# Substitutions in a minibinder against a DUF7736 domain-containing protein

The target was a DUF7736 domain-containing protein from the Parcubacteria group.

Target sequence: MEKLFHIGDVLSVTTGYIVSSRQLDGISDIVKFMTGDNSLCRHQVPRASEECKPYLLEQYPQLRGVDASGVTSENWQKWIDEQVARFGEKLSVRPIPEERHKFRNPLDELQKLMGADKVIPISVY

Starting binder sequence: MRREIRRILEAILDVEGGMSLREFLREIEAFHRRLAREARRSGLSEAELSFRSRGSVERFRVRFRN

Structure prediction before any mutation:
Amino acid sequence: MEKLFHIGDVLSVTTGYIVSSRQLDGISDIVKFMTGDNSLCRHQVPRASEECKPYLLEQYPQLRGVDASGVTSENWQKWIDEQVARFGEKLSVRPIPEERHKFRNPLDELQKLMGADKVIPISVY
Amino acid sequence: MRREIRRILEAILDVEGGMSLREFLREIEAFHRRLAREARRSGLSEAELSFRSRGSVERFRVRFRN
């Protein structure tokens, strides 16, 4: 099973910088597809991205050399246009093995990420 | 009409293009400290956290203990 994603979605996962035209929503879509976890909330996307990154680099080894360390809020769109010129606009993506993804309760994970036993998340909407 | 207004603290974290995912996680960790400080100052025990990205929003209701 494969699905097309814009290279900005793929590179956001492989570089760890938000370079998708839909920003977190674009990254959320690719990691939801790759993990099969449609329950992921935004704060869970970085963890799912780390799970997916090695599998994207296996599928597209040419992306291993792509460095996003110079990306800023002012240049990220120009930066991604340059990558489109190098690698093409869209890439076909395969999911990761299901057992490689950890399903976590979004409220529990938010509490853990906030580092606080005195803050209790009670609902998401 | 009685004035019964439930006041909650509202806090927004904006996530933008060019930000790293690691920076996003660090902002979440730092966010609770600012929020707890503001809650103590205001006397409110609940907050609504919003993670906003390009106009779309994910919201959480949180409660403070003590």
């Amino acid at each position: 099973m494969e699905k097309l994603f814009h290279i900005g979605d793929v590179l956001s996962v492989t570089t760890g910088y938000i370079v998708s035209s839909r920003q977190l929503d674009g990254i959320s879509d690719i990691v939801k597809f790759m993990t099969g976890d449609n329950s992921l909330c935004r704060h869970q996307v970085p963890r799912a991205s780390e799970e997916c990154k090695p599998y994207l680099l296996e599928q597209y080894p040419q992306l291993r050399g792509v460095d996003a360390s110079g990306v800023t809020s002012e240049n990220w769109q120009k930066w991604i246009d340059e990558q489109v010129a190098r690698f093409g606009e869209k890439l076909s993506v395969r999911p990761i093995p299901e057992e490689r993804h950890k399903f976590r309760n979004p409220l529990d994970e938010l509490q853990k990420l906030m580092g606080a036993d005195k803050v209790i998340p009670i609902s998401v909407y | 009409m009685r004035r019964e207004i439930r006041r909650i603290l509202e806090a927004i974290l904006d996530v933008e293009g060019g930000m790293s995912l690691r920076e996003f996680l660090r902002e979440i960790e730092a966010f609770h400290r600012r929020l707890a400080r503001e809650a103590r100052r205001s006397g409110l025990s609940e907050a609504e956290l919003s993670f906003r990205s390009r106009g779309s929003v994910e919201r959480f209701r949180v409660r403070f203990r003590n």

Structures and effects on binding were computed, not measured, each outcome reflecting how a structure prediction model scored the interface.

## Trial 1: leucine in place of Arg63

Leucine in place of the binder's Arg63 was far inferior by the score to the starting design, which served as the baseline. In the third strand, Arg63 had formed a backbone hydrogen bond with target Ile120 and rested against Ile122. Leucine paired instead with target Asp117 and Lys118, suggesting that the strands had slipped relative to one another, and binder Glu48 lost target Tyr125. Since other contacts formed in exchange, these changes did not clearly explain so large a penalty.

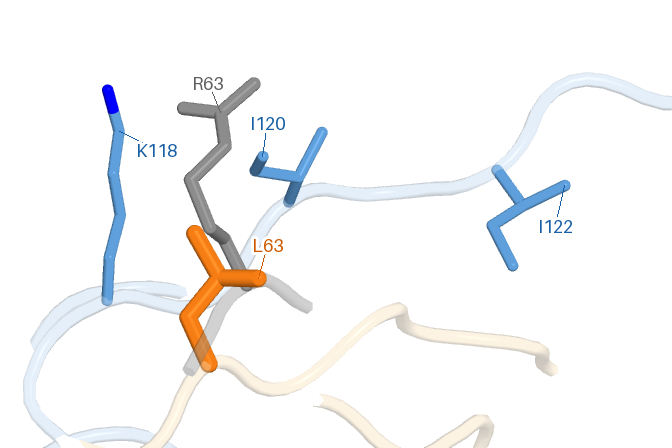
Leucine in place of binder Arg63, with the old side chain in gray, the new one in orange and target Lys118, Ile120 and Ile122 in blue. Throughout, dashed lines are the polar contacts of just the one model drawn; a bond that most other predictions lack is treated as absent in the text.

## Trial 2: tyrosine in place of Phe60

With tyrosine in place of Phe60, the binder was level with the baseline by the score, and the substitution was not kept. This third-strand phenylalanine had nestled among target Cys41, His43, Leu107, Leu110 and Val124. Tyrosine, which adds a hydroxyl to the same ring, gave up Cys41 and Leu107 but retained the others and hydrogen-bonded to His43. The polar gain may have offset the lost packing.

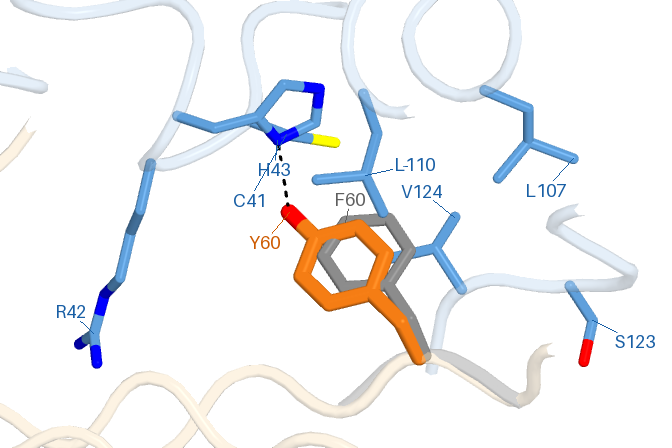
Tyrosine in place of binder Phe60, among target Cys41, His43, Leu107, Leu110 and Val124.

## Trial 3: glutamate in place of Phe60

Glutamate in place of the binder's Phe60 proved inferior by the score. Of the ring's partners on the target, only Leu110 remained. A carboxylate offers little nonpolar surface and is costly to withdraw from water, so this result, together with the tolerance of tyrosine, suggested a site suited to a large, uncharged ring.

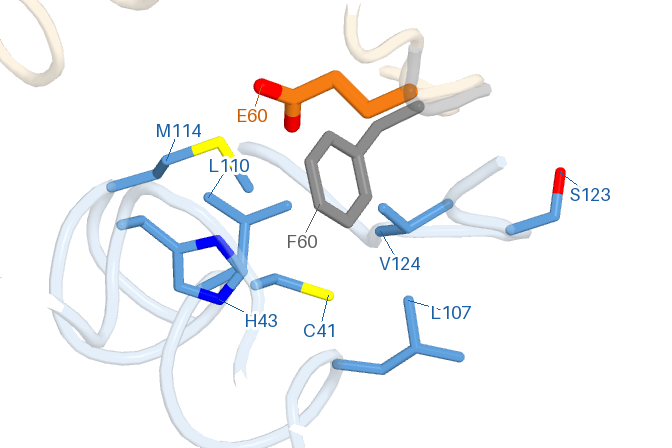
Glutamate in place of binder Phe60, shown with target Cys41, His43, Leu107, Leu110 and Val124.

## Trial 4: leucine in place of His32 and serine in place of Arg61

A binder carrying leucine in place of His32 and serine in place of Arg61 was inferior to the baseline by the score. His32, in the first helix, had hydrogen-bonded to the backbone of target Met114 and touched both Met114 and Ala116. Leucine, whose side chain cannot form hydrogen bonds, kept only the packing against Met114. In the third strand, serine preserved the backbone pairing with target Ile122 and Ser123. The visible losses thus lay mainly around the helix, but neither substitution was tested alone.

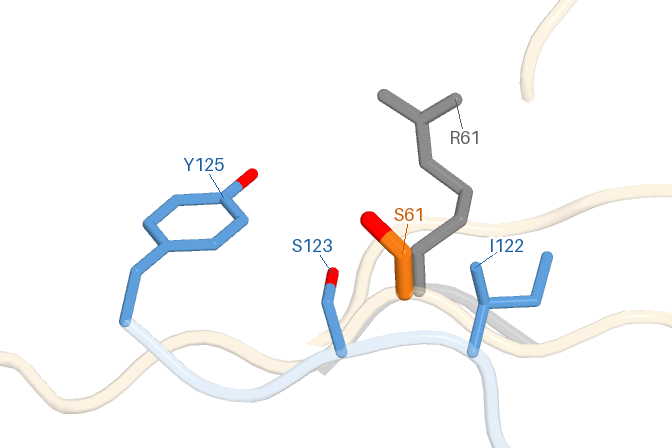
Serine in place of binder Arg61, beside target Ile122, Ser123 and Tyr125.

## Trial 5: aspartate in place of Glu29 and tyrosine in place of Arg52

Combining aspartate in place of Glu29 with tyrosine in place of Arg52 gave an inferior binder by the score. Glu29, in the first helix, had only grazed target Leu113 and Met114, and the shorter aspartate grazed Leu113 alone. Arg52, in the second strand, had brushed target Arg42, whereas tyrosine found no lasting partner. Such marginal contacts explained little, although the loss of a backbone hydrogen bond from binder Ser56 to target Arg42 hinted at an indirect effect.

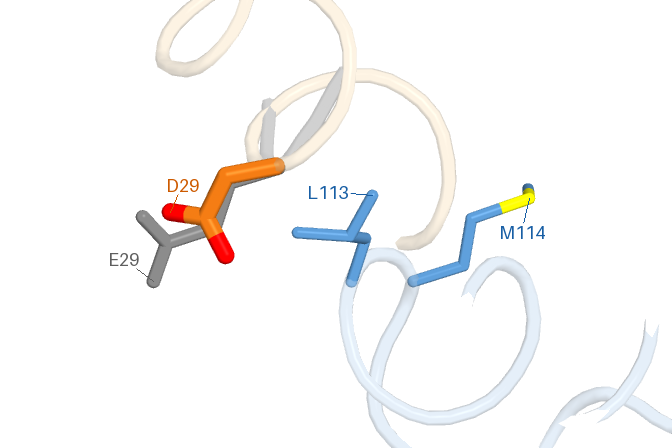
Aspartate in place of binder Glu29, near target Leu113 and Met114.

## Trial 6: leucine in place of Val57 and tryptophan in place of Arg63

Leucine in place of Val57 and tryptophan in place of Arg63, both in the binder's third strand, were together far inferior by the score. Position 57 exchanged a glancing contact with target Arg42 for one with Tyr125, while tryptophan kept arginine's contacts with target Ile120 and Ile122. The binder as a whole moved, however, separating its Val15 from target Leu24 and its Phe24 from target His43. Both designs with a hydrophobic residue at position 63 had now fared badly, possibly because a polar side chain suited it better, though Leu57 could also have contributed here.

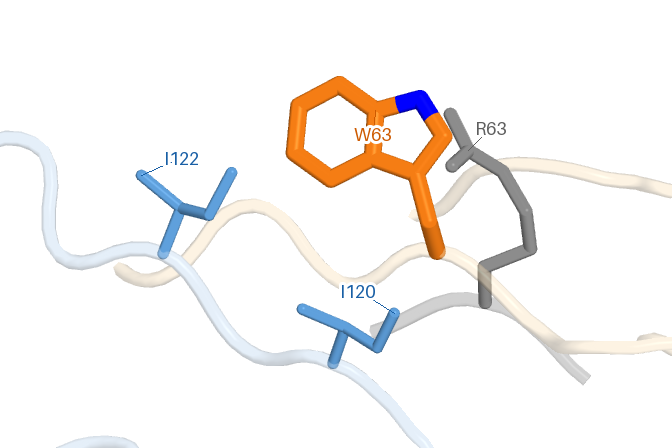
Tryptophan in place of binder Arg63, alongside target Ile120 and Ile122.

## Trial 7: aspartate in place of Phe51 and histidine in place of Arg54

The binder with aspartate in place of Phe51 and histidine in place of Arg54 was, by the score, far inferior. From the second strand, Phe51 had leaned on target His43 and Leu110 while its backbone bonded to Arg42. Binder Arg54, in the following loop, had lain against target Gln23. Neither replacement held a stable contact, and the binder changed position. Loss of the ring was a plausible cause, but this trial could not separate the two substitutions.

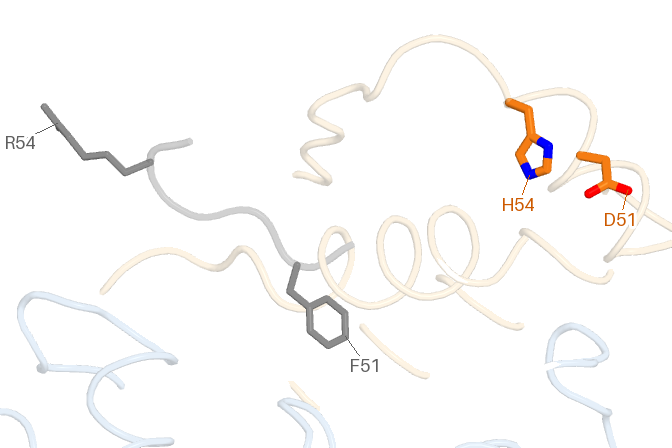
Aspartate in place of Phe51 and histidine in place of Arg54, with the old binder overlaid on the new pose and no target residue near enough to draw.

## Trial 8: glutamate in place of Phe51

Glutamate in place of the binder's Phe51 was far inferior by the score. Like aspartate, it made no persistent contact with the target. The binder again shifted, and its Phe24 parted from target His43 and Pro46. A change at position 51 was therefore enough to disturb the modelled interface, probably because the ring anchored the binder on a surface where an acid could not replace it.

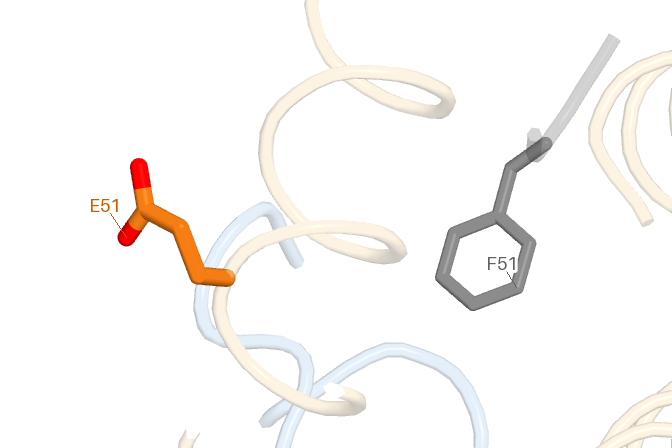
Glutamate in place of Phe51, with the old binder superimposed on the new pose and no target residue within drawing range.

## Trial 9: valine in place of Phe24

Putting valine in place of Phe24 left the binder inferior by the score. From the first helix, phenylalanine had spanned target Leu24, Arg42, His43 and Pro46, whereas valine reached only Leu24. Binder Leu21 also lost target Pro46. Hydrophobicity alone was apparently insufficient without the reach and broad face of the ring.

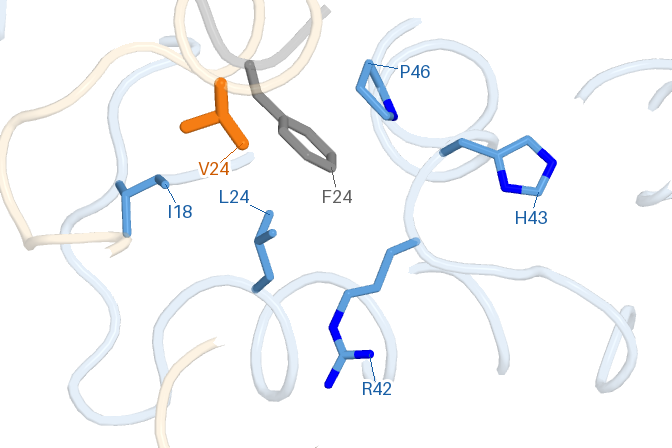
Valine in place of binder Phe24, shown with target Ile18, Leu24, Arg42, His43 and Pro46.

## Trial 10: arginine in place of Glu58 and lysine in place of Arg59

Arginine in place of Glu58, with lysine in place of Arg59, made the binder far inferior by the score. In the third strand, Glu58 had lain against target Cys41 and Arg42 and hydrogen-bonded to the Arg42 backbone. Arginine lost that bond and brought its positive charge close to that of Arg42. Lysine, a conservative replacement, retained the contacts with target Tyr125. Charge repulsion was a reasonable inference, although it was not tested in isolation.

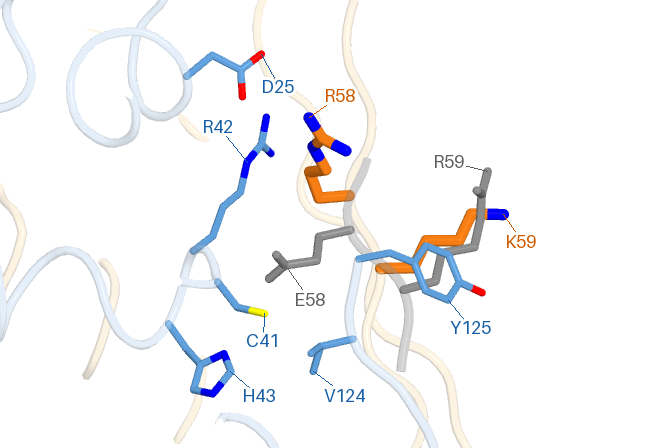
Arginine in place of binder Glu58 and lysine in place of Arg59, near target Asp25, Cys41, Arg42 and Tyr125.

## Trial 11: arginine in place of Glu48

Arginine in place of the binder's Glu48 was comparable to the baseline by the score, so the starting design remained in place. This second-strand position still hydrogen-bonded to target Tyr125, though it no longer packed against it. Tolerance of the reversal suggested that the sign of the charge mattered little here.

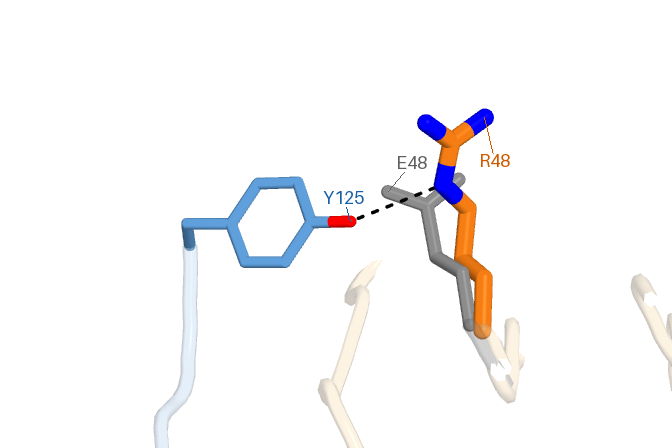
Arginine in place of binder Glu48, next to target Tyr125.

## Trial 12: arginine in place of His32

With arginine in place of His32, the binder was superior by the score and became the baseline. Arginine stayed against target Met114 but lacked histidine's hydrogen bond to it and the contact with Ala116. Elsewhere, binder Phe31 met target Met114, binder Glu48 met target Ile122, and the backbone of binder Gly17 bonded to target Gln23, while some first-helix packing disappeared.

The histidine's hydrogen bond was evidently dispensable, so its loss alone was a poor explanation for trial 4. The benefit may have come from the wider rearrangement, since arginine's own contacts did not account for it.

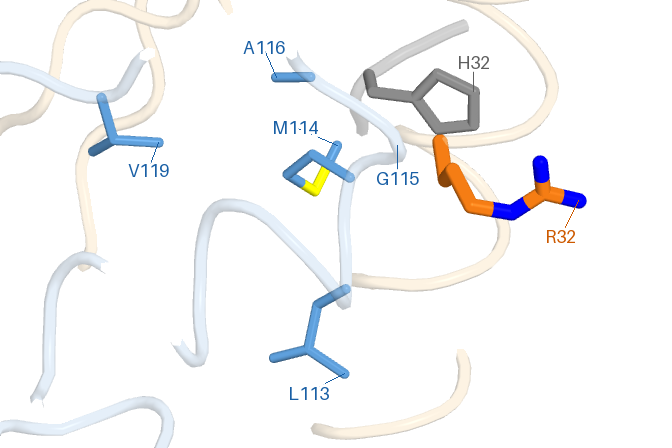
Arginine in place of binder His32, shown with target Leu113, Met114 and Ala116.

## Trial 13: isoleucine in place of Gly18 and tyrosine in place of Phe60

Isoleucine in place of Gly18 and tyrosine in place of Phe60 yielded a binder far inferior by the score to the new baseline. The loop glycine had made a backbone hydrogen bond with target Ile18, which its replacement merely brushed. Tyrosine kept target Leu107, Leu110, Val119 and Pro121 but lost His43. A branched side chain may have prevented a loop conformation open to glycine. Tyrosine, however, had been tolerated only on the earlier baseline and could not be excluded as a cause.

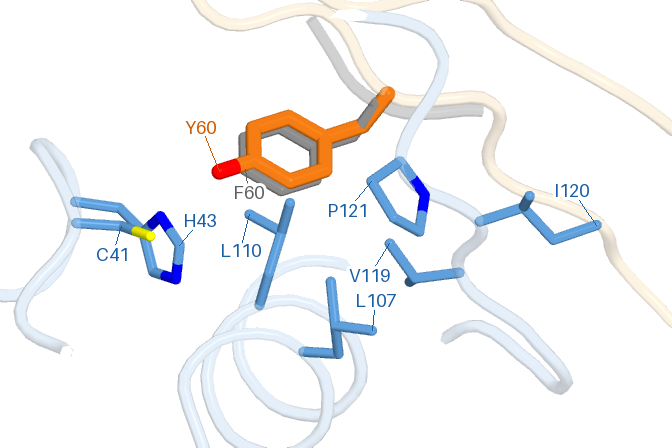
Tyrosine in place of binder Phe60, among target His43, Leu107, Leu110, Val119 and Pro121.

## Trial 14: methionine in place of Phe31 and arginine in place of Ser45

Methionine in place of Phe31 and arginine in place of Ser45 were jointly superior by the score, and both joined Arg32 in the baseline binder. In the first helix, the flexible methionine maintained phenylalanine's packing against target Met114. The loop serine had lacked a regular partner, whereas the longer, positively charged arginine formed a salt bridge with target Asp117. Binder Phe24 also regained target Leu24, and binder Ile28 regained target His43. The new charge pair, the restored packing or both could have produced the gain.

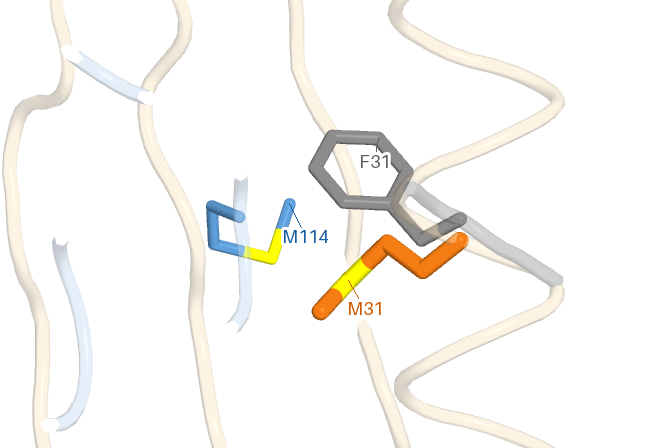
Methionine in place of binder Phe31, beside target Met114.

## Trial 15: alanine in place of Arg59

Alanine in place of the binder's Arg59 left the score essentially unchanged and was not adopted. The backbone hydrogen bond to target Ser123 survived, and another formed with Ile122. This third-strand position seemed to act through its main chain, with little need for a long side chain.

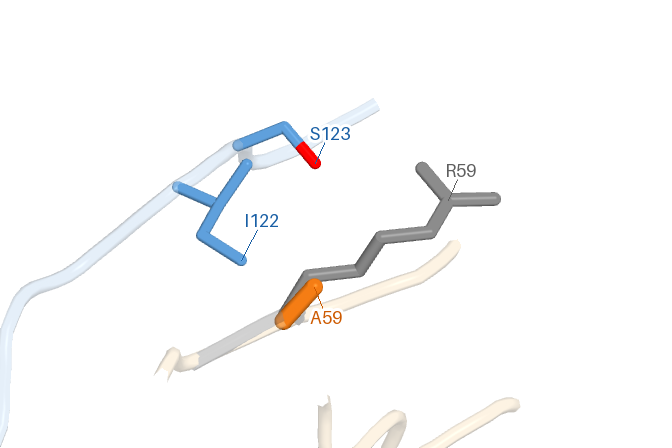
Alanine in place of binder Arg59, alongside target Ile122 and Ser123.

## Trial 16: alanine in place of Arg54

The binder with alanine in place of Arg54 was on a par with the baseline by the score and did not replace it. The loop arginine had hydrogen-bonded to the backbone of target Ser21 and rested on Gln23, while alanine touched target Arg22 instead. Arginine thus appeared unnecessary, consistent with the change at binder Phe51 having mattered more in trial 7.

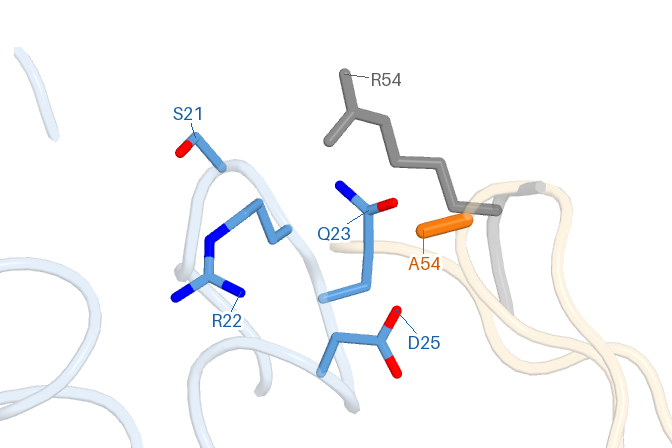
Alanine in place of binder Arg54, near target Ser21, Arg22 and Gln23.

## Trial 17: glutamate in place of Gly17 and alanine in place of Arg59

Glutamate in place of Gly17, paired with alanine in place of Arg59, gave a binder roughly equivalent by the score, and neither was retained. The loop glycine had only skimmed the target, whereas glutamate hydrogen-bonded to target Gln23, lay against Trp76 and paired with the Ser73 backbone. Alanine again bonded through its backbone to target Ile122 and Ser123. The added contacts brought no clear gain in predicted binding, perhaps because partly burying a charge offset their value.

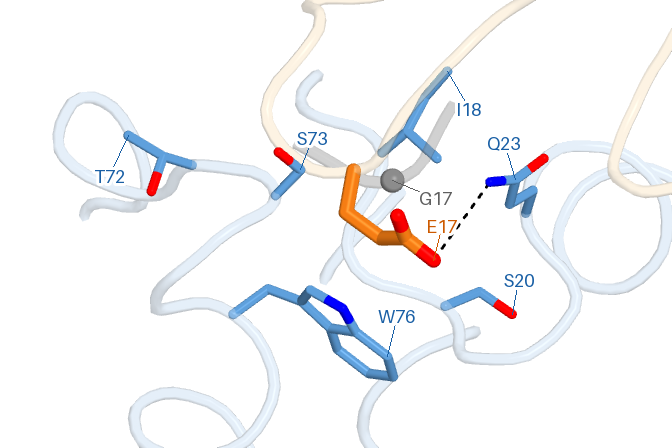
Glutamate in place of binder Gly17, shown with target Gln23, Ser73 and Trp76.

## The final design and what the predictions favored

The best design came from trial 14 and was far superior to the start by the score. It carried methionine in place of Phe31, arginine in place of His32 and arginine in place of Ser45.

Final binder sequence: MRREIRRILEAILDVEGGMSLREFLREIEAMRRRLAREARRSGLREAELSFRSRGSVERFRVRFRN

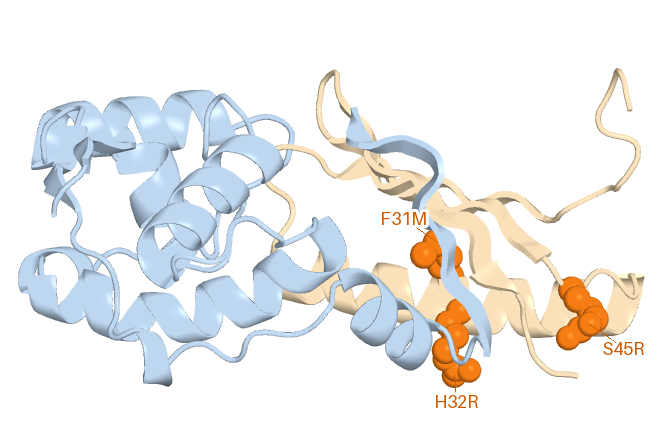
The whole final complex, with the target in pale blue, the binder in pale orange and the side chains that differ from the start as orange spheres.

The predictions favored large aromatic side chains at binder positions 24, 51 and 60, gathered around target His43 and extending to Leu24, Pro46, Leu107 and Leu110. They also favored complementary charges, with binder Glu58 beside target Arg42 and binder Arg45 paired with target Asp117, although neither was tested alone. Against target Met114, the preferred design placed the long, flexible Met31 and Arg32. Backbone hydrogen bonds completed the interface, joining the binder's Gly18 loop to target Ile18 and its third strand to the target's C-terminal segment.

The predictions argued against acids at binder positions 51 and 60, a small side chain at 24 and hydrophobic replacements for Arg63. On the weaker evidence of paired substitutions, they also disfavored a positive charge at 58 and bulk at 18. Binder positions 17, 48, 54 and 59 accepted substantial changes with little effect on predicted binding.